# Designing a nanobody against uS17c: what does this patch ask for?

The problem here is a surface that is greasy and strongly basic at once. The target is the small ribosomal subunit protein uS17c from Oomycota, possibly just one domain of it. Proteins of this family bind ribosomal RNA, which fits all that lysine and arginine. A binder has to cover the exposed aromatic and aliphatic side chains without leaving the positive charges badly matched.

Target sequence: MKPFFGKIVSNKMQKSVLVEVARIVKDPKYGKYYKKTKKFMAHDEENVCNIGDFVRLSPTRPLSKRKRWNVEEITRKAEV

Starting nanobody (VHH): QVQLVESGGGLVQPGGSLRLSCAASGSIDDTYAMGWYRQAPGKQRELVAHIDFRGITNYADSVKGRFTISRDNAKNTVYLQMNSLKPEDTAVYYCNEEYPYIEFGRLKWTPYYSSWGQGTQVTVSS

Predicted starting complex, target first:
């Protein structure tokens, strides 16, 4: 399974972060590539993620209506 | 997660040439970028060359004009042609997939920092 990676853009909620995931998408009608971003809510049990951190996400059982991901690993910490 | 195997390193004299290969064990997403990095003893790993999904390349200043990155998506392979090698090019060379992110409205690329192969040693010495 391909890893799911993104950048933390919000950590203001208890045990939850918003992760911005960018991807390159090919327009099936015109064949051109464009960038697309989407924000995912992920669980951060220890509240250890900071805005700007890069994280790997893993799927989990739905923890809420929108929270279906865990922060599995901080792969690159934000520069201070 | 795709495994990447670097090869083509060796011992060469200054001014010599080597061609490195980065073979993937599975399909590389053709919308991802690929990068070559190097790490000399006691130094941090640094980006050497980058090629994105469109074939647009970028190089570290220290290698511009001497190194050329290319990719063959049909073979799931990325190459680094290294010409005019210098002793300061001595390092272990690694390849990695790079995923996109947005920073200040610009598309940027970052590698999977937690997933590196064994690398291939390049030694430039008389």

Numbering is sequential along each chain, not an antibody scheme. On the target, the site combines F5, I24, Y33 and F54 with K2, K7, R23, K35, R56 and R76, plus an acidic spot at E73. The binder reaches it with all three CDRs, CDR3 doing most of the work.

The structures are computed, not measured, and so is every verdict on binding, which rests on how a structure prediction model rates the interface. Each variant below is compared with the working design, meaning the best one so far.

## 1. T110V

The substitution is T110V, in CDR3. In the starting design, T110 packs against the target's F54 and hydrogen-bonds to R76.

Engineered into the working design, T110V is predicted to loosen binding. The model doesn't settle on a trustworthy placement for this variant, so there are no new contacts to read. A plausible reason is that valine has no hydroxyl and can't replace the hydrogen bond to R76. T110 stays.

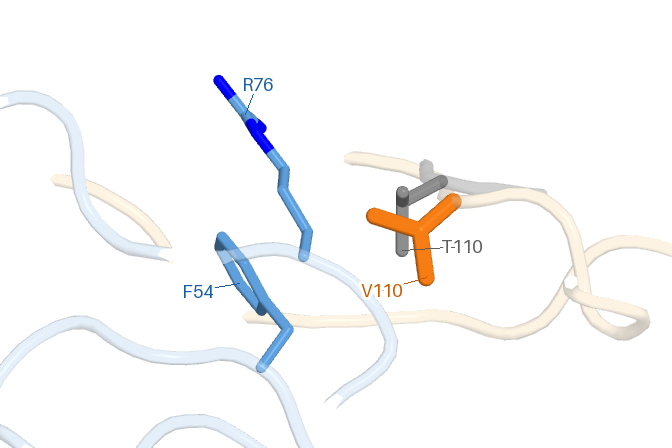
Close-up of T110V, with the old side chain in gray, the new one in orange and target residues F54 and R76 in blue. Throughout, dashed lines are the polar contacts of just the one model drawn; the discussion ignores those that don't recur across predictions.

## 2. F53I and P111L

Two substitutions go in together: F53I in CDR2 and P111L in CDR3. F53 packs on the target's I24 and Y33, while P111 has no lasting contact with the target.

Predicted binding after F53I and P111L is stronger. I53 keeps I24 but gives up Y33, and L111 makes only marginal contact with F5 and T75. Nearby, the binder's Y32 now packs on R23 and I24, and R54 on I24, while the backbone hydrogen bond from I102 to K7 disappears. Perhaps the smaller I53 leaves room for its neighbors on I24, but the pair can't be split from this result. Both substitutions are carried forward.

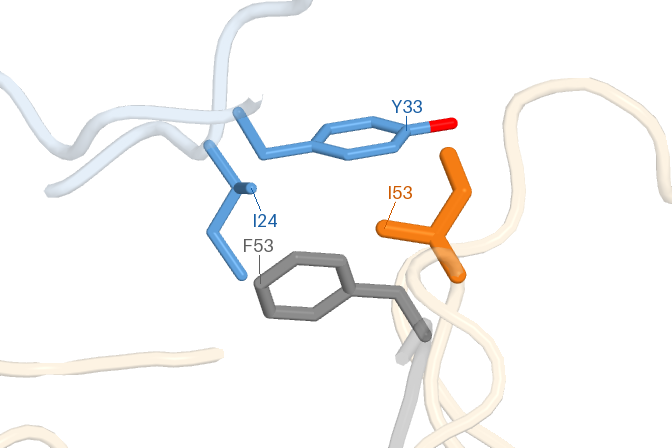
Close-up of F53I with target residues I24 and Y33.

## 3. Y32D and R54F

This variant combines Y32D in CDR1 with R54F in CDR2. Y32 packs on the target's R23 and I24 and hydrogen-bonds to the backbone of I24. R54 packs on I24 and Y33.

The modeled complex suggests that Y32D plus R54F, versus the working design, loosens binding by a wide margin. No reliable pose comes out, so the new contacts are unknown. Y32D swaps a large aromatic ring for a small charged group beside I24, which probably costs packing. R54F can't be judged separately. Neither is kept.

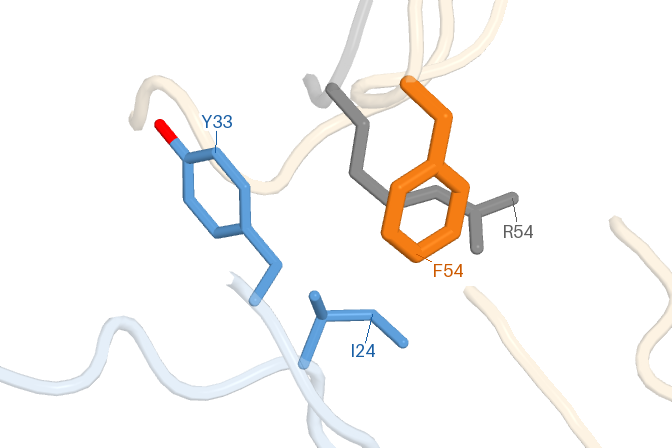
Close-up of R54F with target residues I24 and Y33.

## 4. D30W and G105T

Next come D30W in CDR1 and G105T in CDR3. Both old residues sit at the edge of things: D30 just grazes the target's K2, and G105 just grazes K35.

A working design carrying D30W and G105T is predicted to underperform its parent badly. The model offers no dependable placement for either new side chain. Both are bulkier than what they replace, so crowding is possible, but nothing here shows it. D30 and G105 stay.

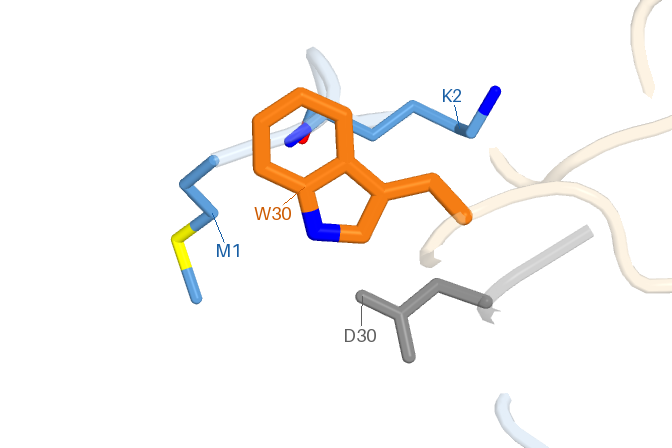
Close-up of D30W, laid onto the earlier design's pose, with target residues M1 and K2.

## 5. R54N and Y112N

This variant pairs R54N in CDR2 with Y112N in CDR3. R54 packs on the target's I24 and Y33. Y112 is far busier: it packs on K2, F5 and R56, its side chain hydrogen-bonds to the backbone of P3, and its own backbone hydrogen-bonds to R56.

Engineered into the working design, R54N and Y112N together are predicted to loosen binding. N54 holds only Y33. N112 turns to E73 for a hydrogen bond and packs on T75, leaving its old partners. P100 gains A22, but I53 loses I24 and T110 loses F5. The likely cost is lost packing surface, since asparagine is smaller than either original residue. Both revert.

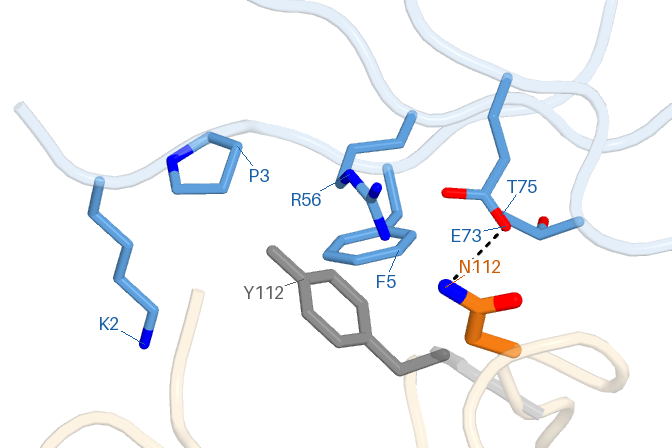
Close-up of Y112N with target residues K2, P3, F5, R56, E73 and T75.

## 6. I102Y

I102Y is a single substitution in CDR3. I102 packs on the target's T37.

Predicted binding after I102Y is weaker, even though the contact list grows: Y102 packs on A22, K35 and T37, and the binder's Y99 picks up a hydrogen bond to the backbone of A22. The contacts don't explain the drop. It is a useful reminder that more contacts need not mean a better predicted interface. I102 stays.

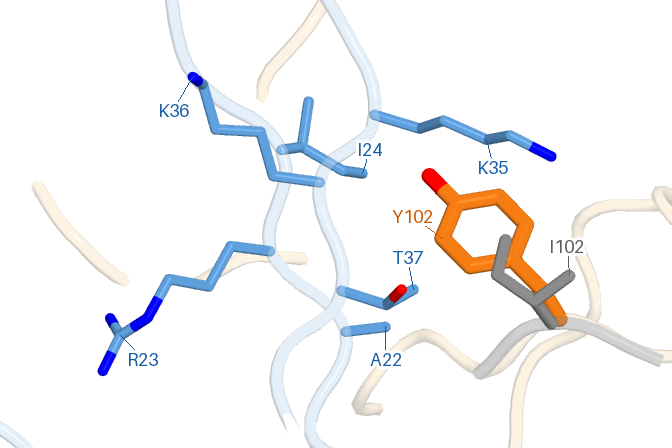
Close-up of I102Y with target residues A22, R23, I24, K35, K36 and T37.

## 7. L107I

L107I, also in CDR3, only moves a methyl branch. L107 packs on the target's I24 and K35.

The modeled complex suggests that L107I, versus the working design, tightens binding. I107 packs on the same two residues, and the one listed gain is elsewhere: the binder's I102 now also packs on A22. Side-chain shape may matter here, since size and polarity barely change, but the contacts don't settle it. L107I is carried forward.

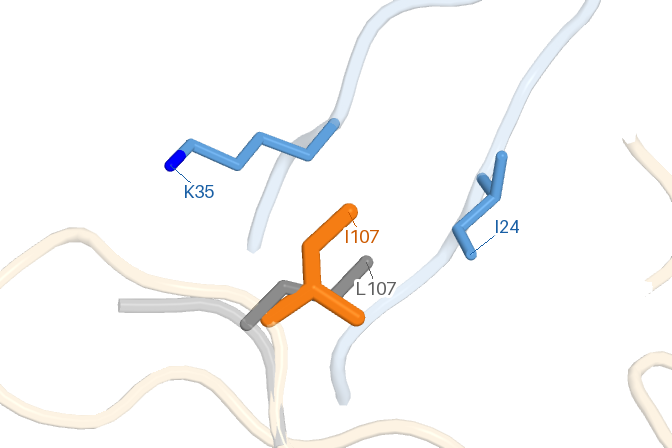
Close-up of L107I with target residues I24 and K35.

## 8. Y32F and T110V

T110V returns, this time with Y32F in CDR1. Y32 packs on the target's R23 and I24. T110 packs on F5 and F54 and hydrogen-bonds to R76.

The working design with Y32F and T110V is predicted to underperform the version without them. F32 keeps both of its partners. V110 packs on F54 and R76 but loses F5 and the hydrogen bond. That points to position 110 as the likelier source of the loss, in line with T110V on its own earlier, though Y32F isn't isolated. Neither is kept.

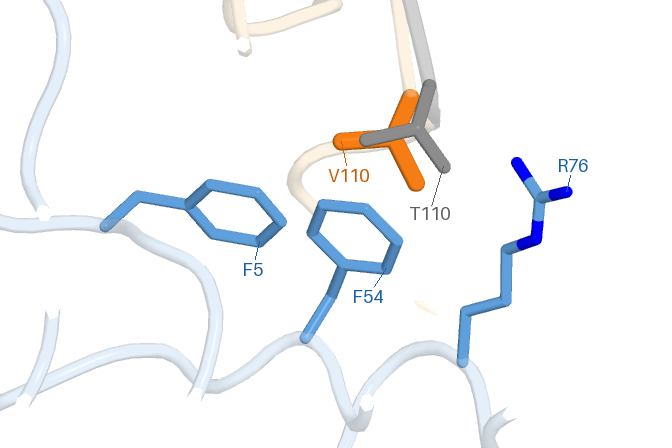
Close-up of T110V with target residues F5, F54 and R76.

## 9. Y101T, L111T and S114N

Three CDR3 substitutions arrive together: Y101T, L111T and S114N. Y101 packs on the target's F54, L111 marginally touches F5 and T75, and S114 hydrogen-bonds to E73.

Engineered into the working design, this trio is predicted to loosen binding severely. T101 still packs on F54, and N114 still hydrogen-bonds to E73, but T111 has no lasting contact. The binder's E103 gains a salt bridge with K7, while T110 loses F5 and Y112 loses its backbone hydrogen bond to R56. Threonine offers F54 less surface than tyrosine, which may contribute; the shares can't be separated. All three revert.

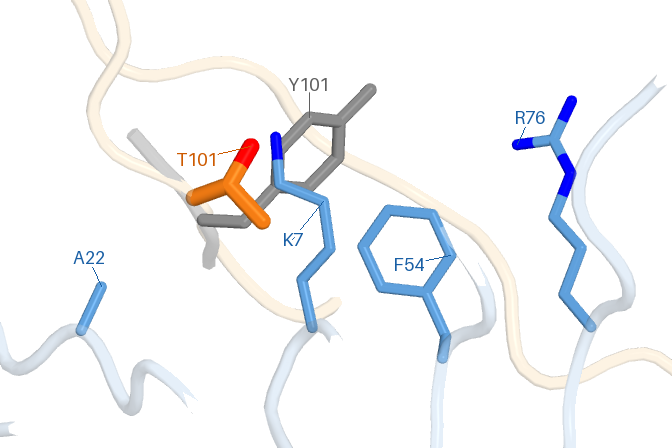
Close-up of Y101T with target residues K7, A22, F54 and R76.

## 10. Y32I and Y101R

Here Y32I in CDR1 joins Y101R in CDR3. Y32 packs on the target's R23 and I24, and Y101 packs on F54.

Predicted binding after Y32I and Y101R is much weaker, with no pose solid enough to interpret. Both changes remove an aromatic ring, and Y101R also adds positive charge to an already basic neighborhood, so repulsion is a reasonable suspicion. Both tyrosines stay.

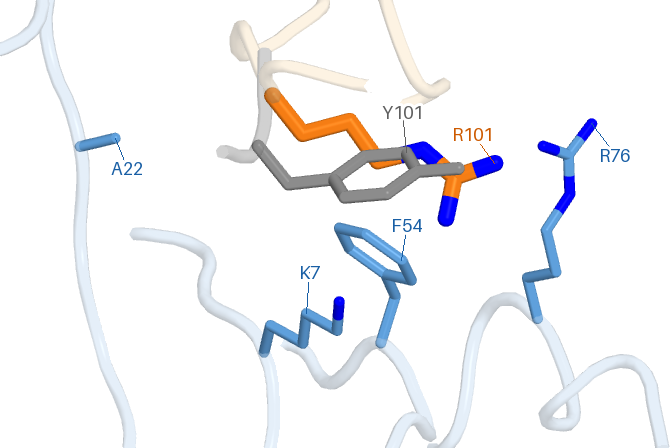
Close-up of Y101R with target residues K7, A22, F54 and R76.

## 11. Y99A, P100L and L111Y

This CDR3 variant carries Y99A, P100L and L111Y. Y99 packs on the target's F5, P100 packs on I24, and L111 has its marginal contact with F5 and T75.

The modeled complex suggests that the three together, versus the working design, loosen binding drastically. The new contacts can't be read with any confidence. Y99A strips away nearly all the side chain facing F5, a likely loss, but the other two changes may share the blame. None is kept.

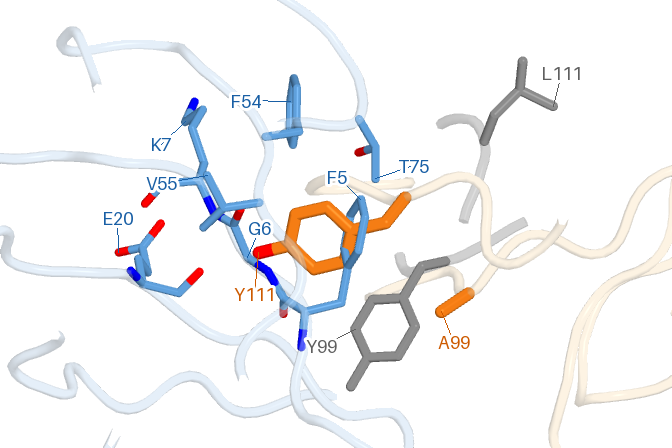
Close-up of L111Y and Y99A, laid onto the earlier design's pose, with target residues F5, G6, K7, E20, F54, V55 and T75.

## 12. R54D and T110G

R54D in CDR2 is paired with T110G in CDR3. R54 packs on the target's I24 and Y33; T110 packs on F5 and F54 and hydrogen-bonds to R76.

A working design with R54D and T110G is predicted to fall far short of its parent. Again, the model gives no firm placement. Glycine has no side chain with which to pack or reach R76, so T110G probably hurts, while the effect of R54D stays open. Both revert.

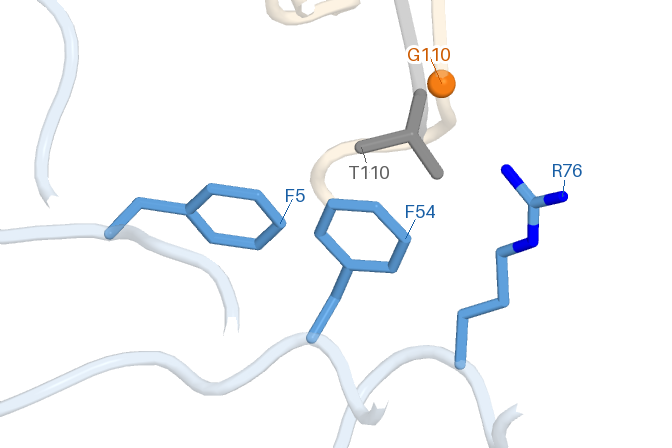
Close-up of T110G, laid onto the earlier design's pose, with target residues F5, F54 and R76.

## 13. E97Q and G105S

Both substitutions are in CDR3: E97Q and G105S. E97 forms a salt bridge with the target's K2, and G105 makes a backbone hydrogen bond to K35.

Engineered into the working design, E97Q and G105S are predicted to loosen binding. Q97 has no lasting contact, S105 keeps the backbone hydrogen bond, and I102 stops packing on T37. Glutamine is neutral, so it can't form the salt bridge with K2; that is the most visible loss, though not proof that E97Q acts alone. Both originals stay.

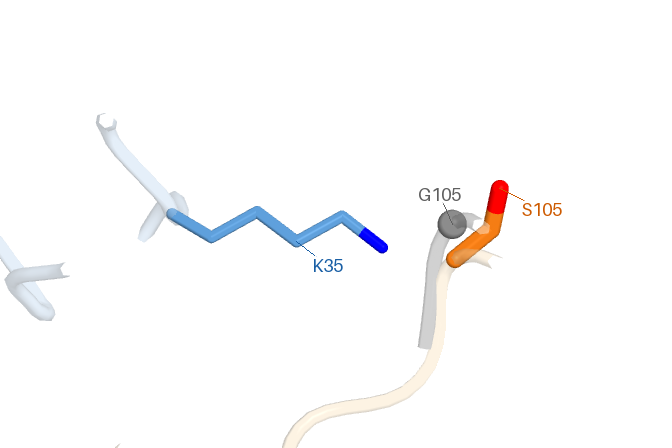
Close-up of G105S with target residue K35.

## 14. D30F, Y32R and Y112D

This one changes D30F and Y32R in CDR1 and Y112D in CDR3. D30 grazes the target's K2, and Y32 packs on R23 and I24. Y112 packs on F5 and R56, with a side-chain hydrogen bond to the backbone of P3 and a backbone hydrogen bond to R56.

Predicted binding after the three changes is far weaker, and the binder shifts on the target. F30 just grazes I24, and R32 has no lasting contact. D112 keeps F5 and forms a salt bridge with R56. Y99 gains a hydrogen bond to T75, I102 a backbone hydrogen bond to K7, and Y113 packing on R76, while P100 loses I24 and T110 loses F5. Y32R places positive charge near R23, a likely mismatch. The new salt bridge evidently doesn't rescue the set, and none is kept.

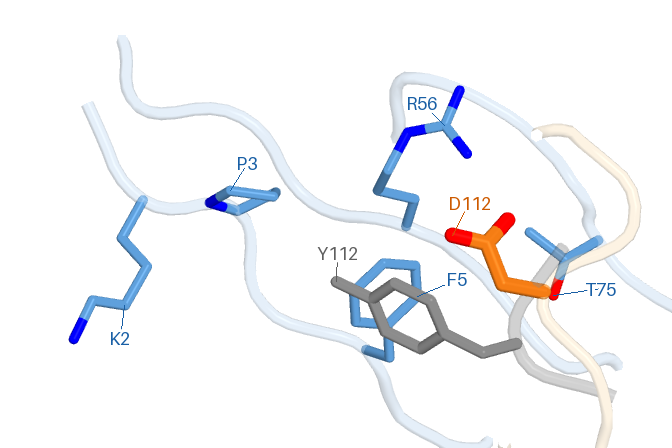
Close-up of Y112D with target residues K2, P3, F5, R56 and T75.

## 15. R54V, T110D and Y112V

R54V in CDR2 combines with T110D and Y112V in CDR3. R54 packs on the target's I24 and Y33; T110 packs on F5 and F54 and hydrogen-bonds to R76; Y112 covers F5 and R56 and hydrogen-bonds to the backbone of P3.

The modeled complex suggests that this combination, versus the working design, loosens binding heavily, with no pose to trust. Valine at 112 is smaller and can't hydrogen-bond through its side chain, so the link to P3 is probably lost. The individual effects remain tangled, and all three revert.

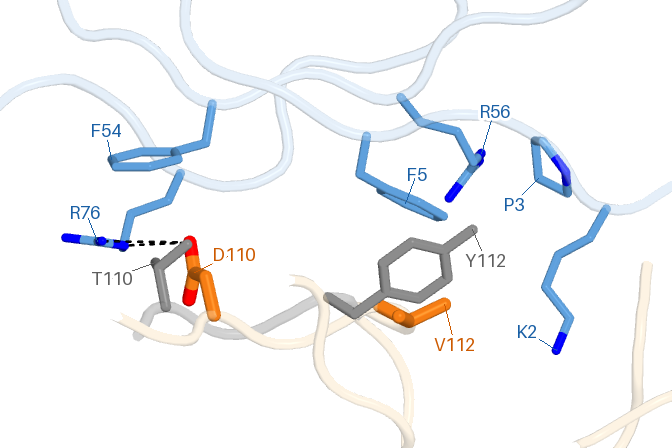
Close-up of Y112V and T110D with target residues K2, P3, F5, F54, R56 and R76.

## 16. I53L, I102D and S114D

The substitutions are I53L in CDR2, with I102D and S114D in CDR3. I53 packs on the target's I24, I102 on A22, K35 and T37, and S114 hydrogen-bonds to E73.

The design carrying these three is predicted to underperform the working design by a large margin, without a confident structure. S114D sets a negative charge near E73, where repulsion is likely, though the other two changes could matter as much. None is kept.

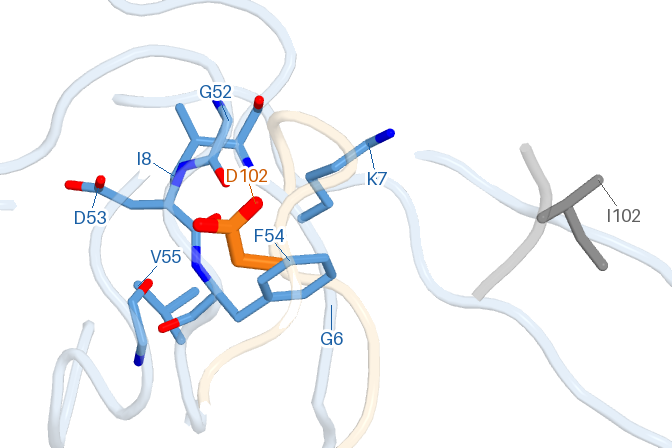
Close-up of I102D, laid onto the earlier design's pose, with target residues G6, K7, I8, G52, D53, F54, V55 and R76.

## 17. Y99I and G105R

Two CDR3 substitutions: Y99I and G105R. Y99 packs on the target's F5, and G105 makes its backbone hydrogen bond to K35.

Engineered into the working design, Y99I with G105R is predicted to loosen binding. Both listed contacts survive, I99 on F5 and R105 to K35, so they don't explain the result. Extra positive charge beside K35 is one possible cost. Y99 and G105 stay.

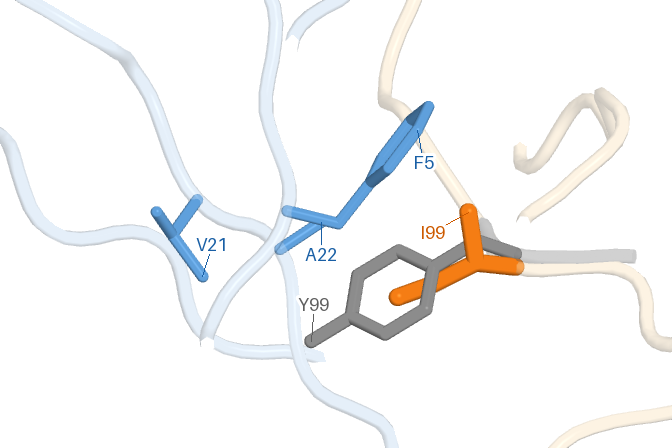
Close-up of Y99I with target residues F5, V21 and A22.

## 18. Y32F, Y99W and T110V

Y32F and T110V come back, now with Y99W in CDR3. Y32 packs on the target's R23 and I24, Y99 packs on F5, and T110 packs on F5 and F54 with its hydrogen bond to R76.

Predicted binding after all three is stronger. W99 packs on K2, F4 and F5, and its side chain hydrogen-bonds to the backbone of F5 and A22. F32 keeps R23 and I24. V110 packs on F5, F54 and R76, P100 gains R23, and S114 gains T75. Because Y32F and T110V were predicted to lose on this same background without Y99W, the tryptophan makes the difference in this setting, probably through its larger aromatic surface. All three are carried forward.

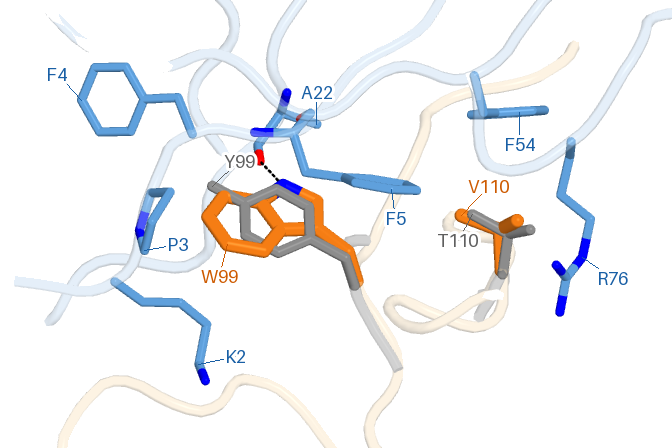
Close-up of Y99W and T110V with target residues K2, P3, F4, F5, A22, F54 and R76.

## The final design

This last variant is the overall best, and its predicted binding is far stronger than the start's, with moderate confidence in the modeled interface. It differs from the start by Y32F, F53I, Y99W, L107I, T110V and P111L.

Final sequence: QVQLVESGGGLVQPGGSLRLSCAASGSIDDTFAMGWYRQAPGKQRELVAHIDIRGITNYADSVKGRFTISRDNAKNTVYLQMNSLKPEDTAVYYCNEEWPYIEFGRIKWVLYYSSWGQGTQVTVSS

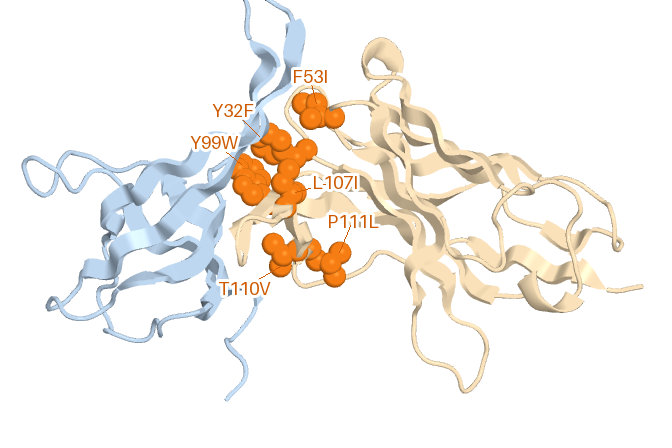
The whole final complex, target in pale blue and binder in pale orange, with side chains that differ from the start shown as orange spheres.

## What this target wants from a binder

The predictions favor a broad aromatic at binder position 99, over the target's F4 and F5. Tryptophan does best there; isoleucine and alanine appear only in losing combinations. They also favor keeping aromatics at 32, 101 and 112, against R23/I24, F54 and F5/R56 respectively. Phenylalanine is acceptable at 32 in the final context, while every replacement tried at 101 and 112 sits in a losing group.

Around the target's I24, isoleucine at 107 beats leucine in a clean comparison. Isoleucine at 53 looks suitable, but it arrived with P111L. At 102, keep isoleucine: tyrosine alone is predicted to weaken binding despite extra contacts.

Position 110 depends on context. Valine loses without W99 and is accepted with it, so test it alongside its neighbors. E97 is worth keeping for its salt bridge with K2, and S114 for its hydrogen bond to E73. R54 and G105 also look best left alone, though their replacements were only ever tested in company.

What to avoid, as far as these predictions go, is trimming the aromatics over the greasy patches, adding positive charge next to the target's lysines and arginines, and trusting a longer contact list by itself.